Client: Which surface does this minibinder cover on its target, a ParB/Sulfiredoxin domain-containing protein from Bacteroidota?
Target: MGKLTAIEIHEILNKHNVELAPTQAKLSIPIINRIYKKMVLGIDFNKIKVCGKLIIDGHHRYVSSIIANIEIGKTKTRKNKATIMYKWSEVKFVTTDWDRASKIKRINLMDAKYNDIPLEKIVEMTK
Starting binder: MSEKEKKLEKRKLELLKKLREVFRKYRKKEAKSPEGKAVMMAMIDLYFDFDFTNVTYESLIEAFRKKYEKYKKEIEELYNQ

Folding the sequences together gives this model.
């Protein structure tokens, strides 16, 4: 899985003139890597949620899609008064994995169902 | 993971990304179709089974084509049962 660095992710985001803005100030590189690898191999993901140009849900999927050079679906949702817009330059890409093994397993089950492929194939990808 | 293994993993994913982009018309239109699913299954197989240490463009393309045709046939047979 060629480990992505925060510097590499920032360079890619700057290069691509990304259209959407984040509403989270931190994102997890291990999560981005797992999603990126799945996207490269052709695994399809659910739409992210947006309000105007703001990402409300699906930040990791959005970033991974930019890195993988694929389009990800978007669906409209609402923001609230606590929603804060950040610049991508302000986002800290951290090396801490926010997902525990049990959550990774649940996500793999959902991905297998969504893509109609054997769970074993997806599990091997995340080992 | 050693630095050697990290570099190989990165190269593997970059080559597979390029391969996927060559065949993206199958994936773009019909992710749930036999063709789209066969592309995905072939890509996953290559990730695990193909020897990227001695890769040539021709060897990667040929390996992909064989995997793709195998999966496409298998999936079409399931649809016809």
């Amino acid at each position: 899985m060629g480990k992505l660095t925060a510097i590499e992710i920032h360079e890619i985001l700057n290069k691509h003139n990304v259209e959407l803005a984040p509403t989270q100030a931190k994102l997890s590189i291990p999560i981005i890597n797992r999603i990126y690898k799945k996207m490269v191999l052709g695994i399809d993901f659910n739409k992210i949620k947006v309000c105007g140009k703001l990402i409300i849900d699906g930040h990791h999927r959005y970033v991974s899609s930019i890195i993988a050079n694929i389009e990800i679906g978007k669906t409209k949702t609402r923001k609230n008064k606590a929603t804060i817009m950040y610049k991508w330059s302000e986002v800290k890409f951290v090396t801490t994995d926010w997902d525990r093994a049990s959550k990774i397993k649940r996500i793999n089950l959902m991905d297998a169902k969504y893509n109609d492929i054997p769970l074993e194939k997806i599990v091997e990808m995340t080992k | 993971m050693s630095e050697k293994e990290k570099k190989l993993e990165k190269r593997k994913l970059e080559l597979l990304k390029k391969l996927r982009e060559v065949f993206r018309k199958y994936r773009k239109k019909e992710a749930k179709s036999p063709e789209g699913k066969a592309v995905m299954m072939a890509m996953i197989d290559l990730y695990f089974d193909f020897d990227f240490t001695n890769v040539t463009y021709e060897s990667l393309i040929e390996a992909f084509r064989k995997k793709y045709e195998k999966y496409k046939k298998e999936i079409e047979e399931l649809y016809n049962q």

Consultant: It covers a largely hydrophobic patch around the target's V40, L41, I117 and M125, bordered by charged K37, D116 and K121. Every structure and verdict here is computed by structure prediction, not measured in an assay.

Client: Take K10R, R20I and I44Y. Binder K10 pairs with target E8, R20 hydrogen-bonds to the V40 and A68 backbone, and I44 rests on L41, K121 and M125. Which way does binding move?

Consultant: Sharply downward in the prediction, with no reliable pose. Lost hydrogen bonds or crowding by tyrosine could be responsible.

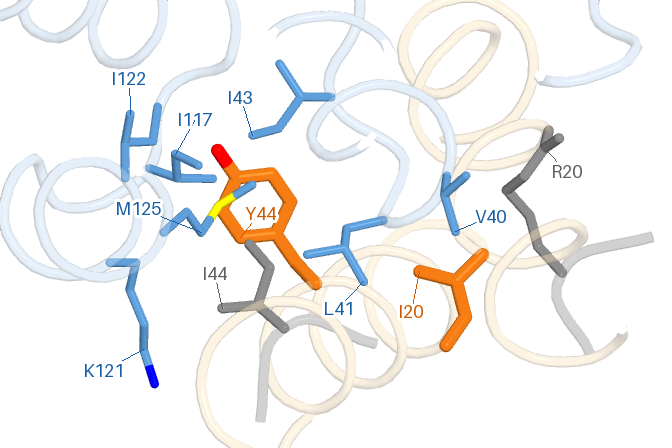
R20I and I44Y overlaid on the earlier pose near target V40, L41 and M125, with old side chains gray, new ones orange and target residues blue. Dashes in these pictures mark polar contacts in a single prediction; a bond that most other predictions lack is treated as absent in the text.

Client: F48 lies against target E124 and M125. Will F48L engage more strongly?

Consultant: Much more strongly, by prediction, so it becomes the baseline. Leucine keeps both contacts, and binder Y47 now reaches M125 too. The smaller side chain may let the second helix settle better.

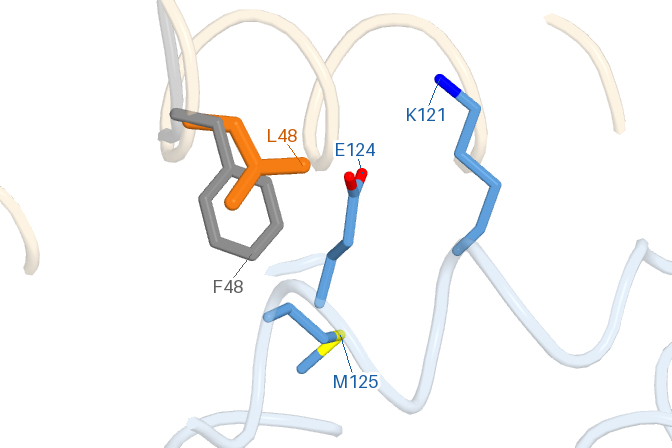
F48L beside target K121, E124 and M125.

Client: Is L16I with Y47L and L48K an upgrade? L16 grazes target V40 and L41; Y47 hydrogen-bonds to K37 and covers L41 and M125; L48 meets E124 and M125.

Consultant: A large predicted downgrade, and the binder cannot be placed confidently. Removing tyrosine's hydroxyl and putting charge beside methionine are both plausible costs.

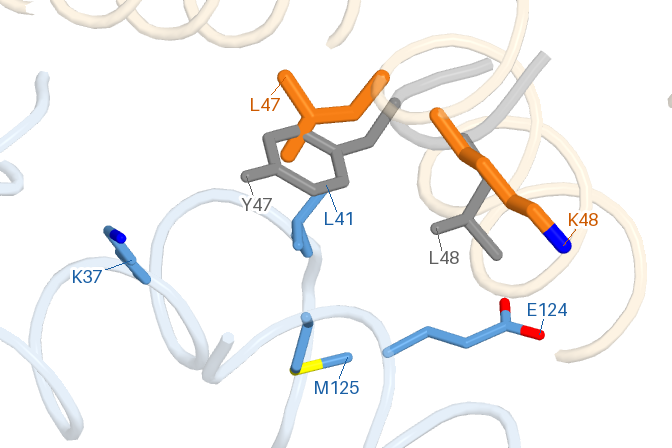
Y47L and L48K near target K37, L41, E124 and M125.

Client: M40 nestles among target G42, I43, N115 and I117. How would you categorise M40H?

Consultant: Strongly affinity-reducing, as modelled. Histidine gains a hydrogen bond to the G42 backbone but loses I43. A short, rigid ring probably fits here less well than a flexible chain.

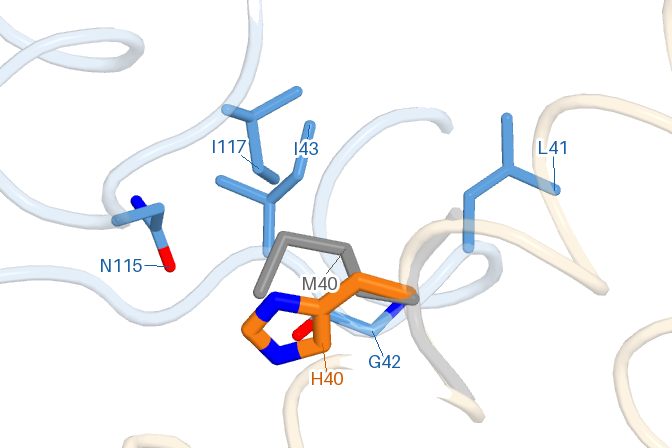
M40H among target G42, I43, N115 and I117.

Client: Which direction for M40W, M43L and L48F? M40 occupies that same site, M43 touches target L41, and L48 touches E124 and M125.

Consultant: Predicted binding falls steeply, leaving no trustworthy pose. Restoring phenylalanine undoes an earlier gain, and tryptophan may be too bulky. M43L cannot be judged separately.

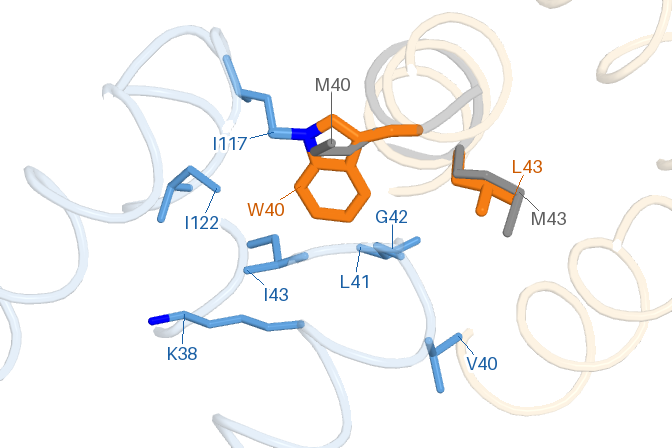
M40W and M43L near target L41, G42, I43 and I117.

Client: Will K10Y, K17T and Y71Q strengthen binding? K10 has no steady partner in this baseline, K17 lies on target V40 and A68 and bonds to I67's backbone, and Y71 hydrogen-bonds to K121.

Consultant: No, weaker binding is expected. Y10 finds target G2 and K3, but T17 and Q71 only brush the surface, probably lacking the reach for the old hydrogen bonds.

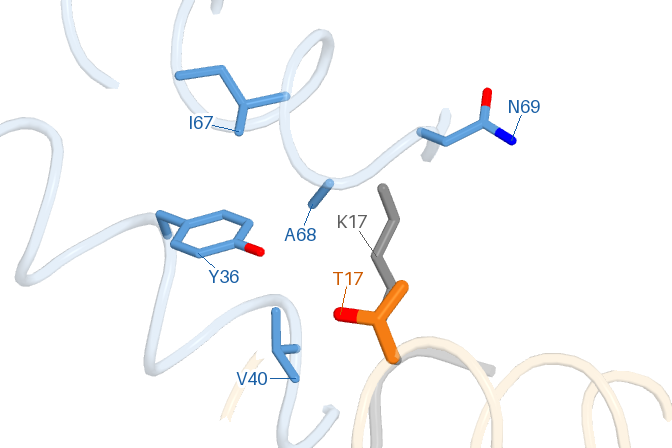
K17T near target Y36, V40, I67 and A68.

Client: Are R27M, A31R and M43L an upgrade? R27 makes no lasting contact, A31 skims target D44, and M43 rests on L41.

Consultant: Yes, a predicted upgrade, and all three enter the baseline. M27 reaches target G42, L43 keeps L41, and R31 has no steady partner. Binder R20 also bonds to the M39 backbone. Better packing may help, but no single mutation can take the credit.

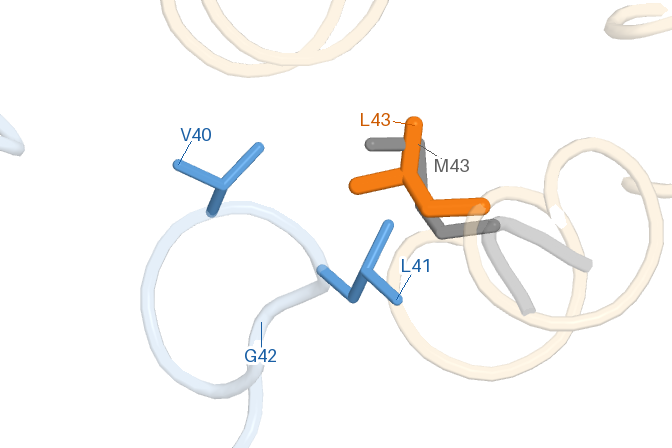
M43L beside target V40, L41 and G42.

Client: How do you categorise R20I with Y47T? R20 holds the target's M39 backbone and V40, while Y47 spans K37, L41 and M125.

Consultant: Heavily affinity-reducing in the prediction. The binder adopts another pose, where neither new residue keeps a contact. Both are probably too short to replace the original anchors.

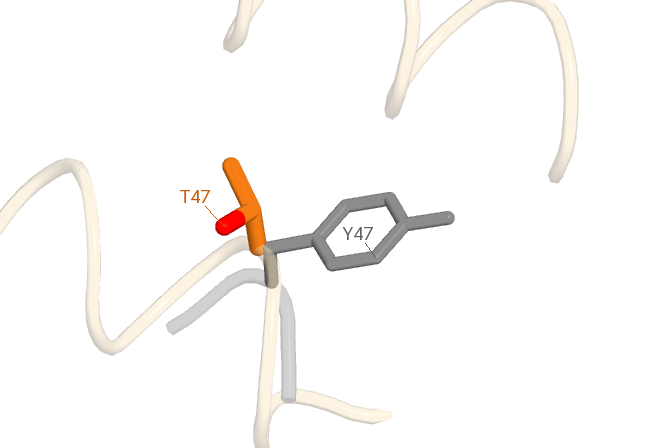
Y47T in superposed designs, with no target residue near enough to draw.

Client: Which way for K10W and M40Y? K10 now pairs with target E8, and M40 still sits among G42, I43, N115 and I117.

Consultant: Downward, as computed. W10 trades the salt bridge for target M1 and G2. Y40 bonds to the N115 backbone but loses I43, and binder I44 loses L41. A ring at 40 may again fit poorly, though W10 could contribute.

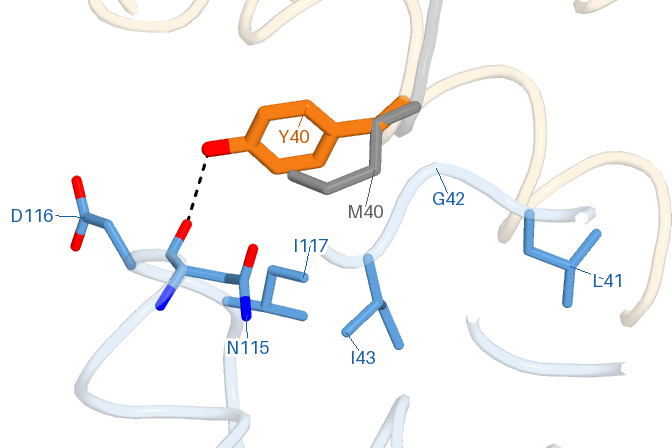
M40Y near target G42, I43, N115 and I117.

Client: Will E9D with Y47E bind more strongly? E9 forms a salt bridge with target K37, which Y47 hydrogen-bonds to while covering L41 and M125.

Consultant: Far less strongly, the prediction says, and no dependable pose emerges. Glutamate might seem suited to lysine, but it would put charge against hydrophobic side chains. Aspartate may also fall short of K37.

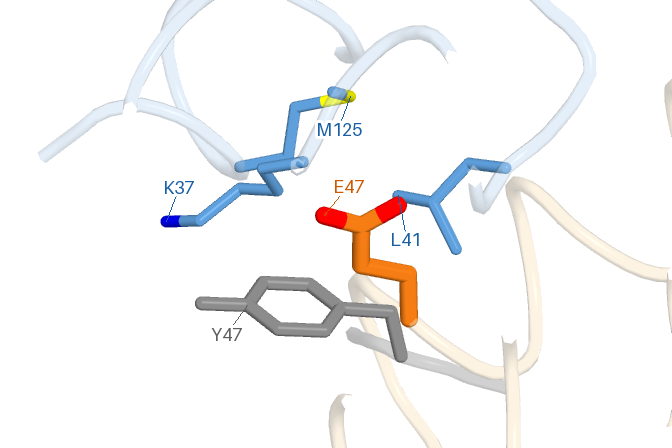
Y47E overlaid on the earlier pose beside target K37, L41 and M125.

Client: Is L13F with L43M and Y47W an upgrade? L13 touches target Y36, L43 touches L41, and Y47 has its K37 hydrogen bond and its packing.

Consultant: A major predicted downgrade. F13 spreads from target M1 and G2 to V40, M43 keeps L41, and W47 still packs. Yet target K37 loses both that hydrogen bond and its salt bridge to E9, which extra bulk apparently cannot repay.

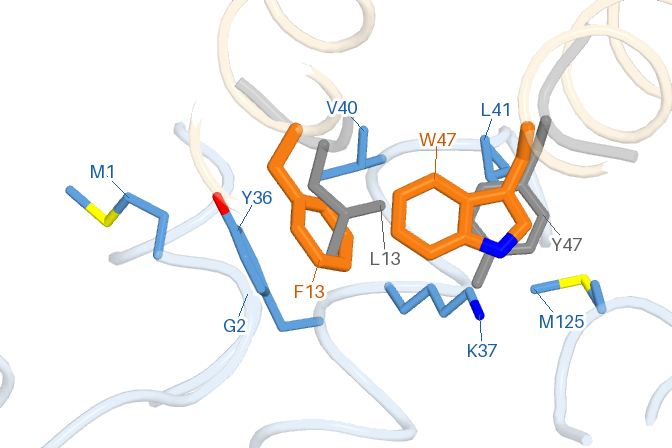
L13F and Y47W near target Y36, K37, L41 and M125.

Client: What category fits E9Y with L16M? E9 pairs with target K37, and L16 leans on L41.

Consultant: Markedly affinity-reducing, as modelled. M16 keeps L41, but Y9 touches target M1 and G2 instead of K37, and binder I44 loses L41. The missing salt bridge is a likely contributor.

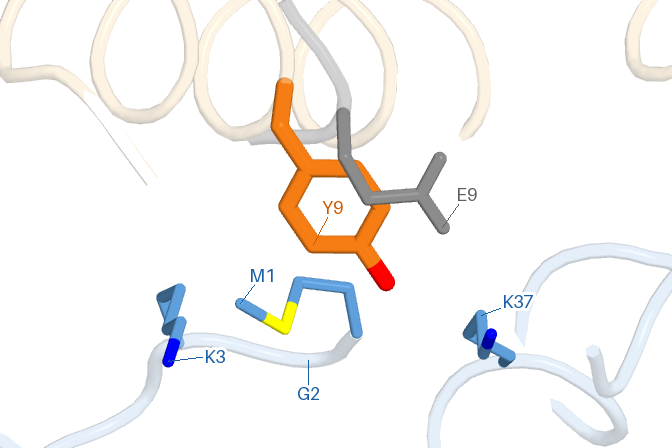
E9Y near target M1, G2, K3 and K37.

Client: Which direction for G36K with M40R? G36 has no stable contact, and M40 touches target G42, I43, N115 and I117.

Consultant: Upward in the prediction, making this the baseline. Both new residues form salt bridges with target D44. R40 also bonds to the G42 and N115 backbone while packing on I117, and binder R31 and K32 engage Y114 and D116. Long, flexible, positive side chains seem to suit these acidic loops, though their separate contributions are unknown.

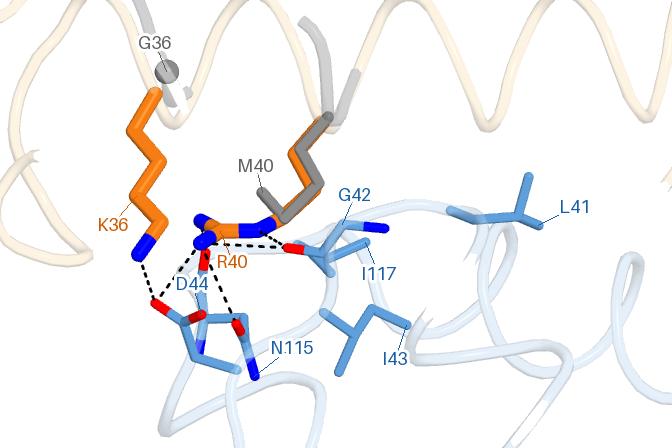
G36K and M40R beside target G42, D44, N115 and I117.

Client: Will K6H, R20M and R31V engage more strongly? K6 has no steady partner, R20 holds the target's M39 backbone and V40, and R31 lies on D44 and bonds to Y114's backbone.

Consultant: Less strongly, by prediction. H6 touches target K3, M20 meets G42, and V31 rests on D44, Y114 and N115. Packing probably fails to replace the arginines' hydrogen bonds.

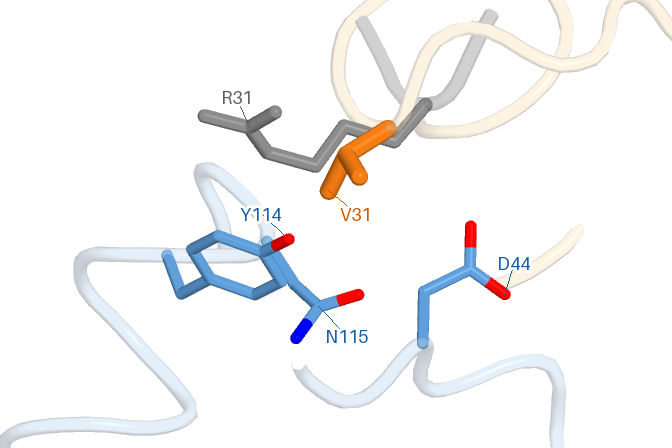
R31V near target D44, Y114 and N115.

Client: Is E21K with K32M an upgrade? E21 brushes target A68 and N69, and K32 forms a salt bridge with D116.

Consultant: More of a predicted sidegrade, so the baseline stays. K21 has no steady contact, and M32 still leans on D116. The lost salt bridge may be dispensable because binder K37 also pairs with D116 in the baseline.

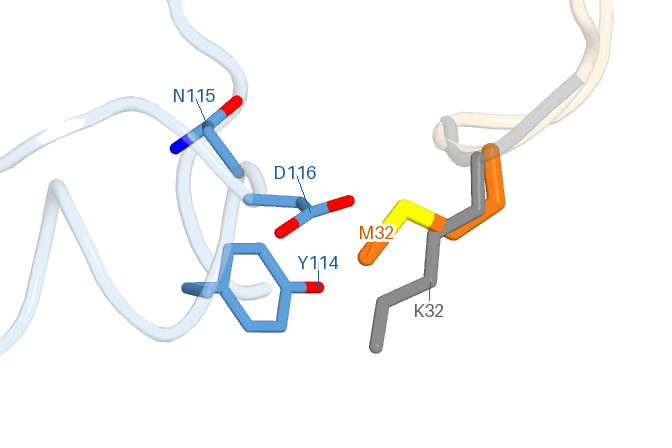
K32M near target Y114, N115 and D116.

Client: And the category for R31P with R40M? R31 contacts target D44 and Y114, while R40 links G42, D44, N115 and I117.

Consultant: Severely affinity-reducing, as computed. The pose changes and neither replacement holds a contact. Methionine served at 40 earlier, so proline's restriction of the binder loop may compound the loss of arginine's bonds.

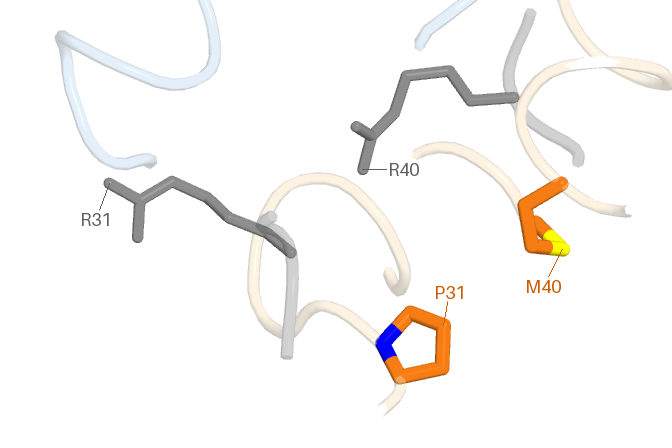
R31P and R40M in superposed designs, with no target residue near enough to draw.

Client: Which design is best overall?

Consultant: The one carrying R27M, A31R, G36K, M40R, M43L and F48L. It is predicted to bind far better than the start, with a confidently modelled interface.
Its sequence: MSEKEKKLEKRKLELLKKLREVFRKYMKKERKSPEKKAVRMALIDLYLDFDFTNVTYESLIEAFRKKYEKYKKEIEELYNQ

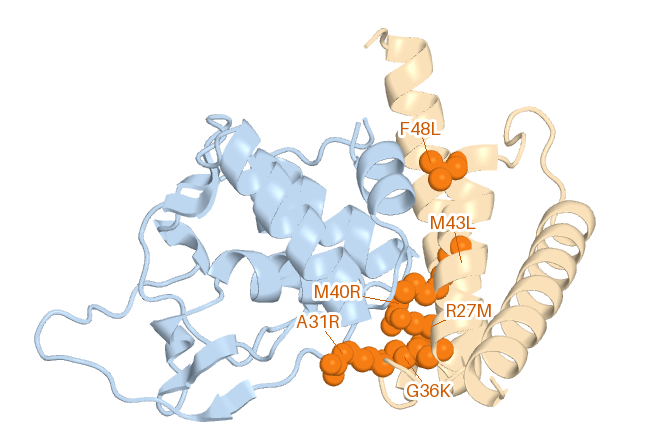
The final complex, target pale blue and binder pale orange, with side chains changed from the start as orange spheres.

Client: What does this target want from a binder?

Consultant: The predictions favor aliphatic residues at binder positions 16, 43, 44 and 48 over target L41, I117 and M125, with leucine preferred to phenylalanine at 48. They favor E9 and Y47 holding target K37, and long donors at 17, 20 and 31 reaching backbone oxygens. Binder K36 and R40 together suit target D44, while 21 and 32 appear tolerant.

They disfavor rings at 40, and every mutant replacing E9, R20 or Y47 fares worse. Most mutants combine changes, so only F48L and M40H are judged in isolation.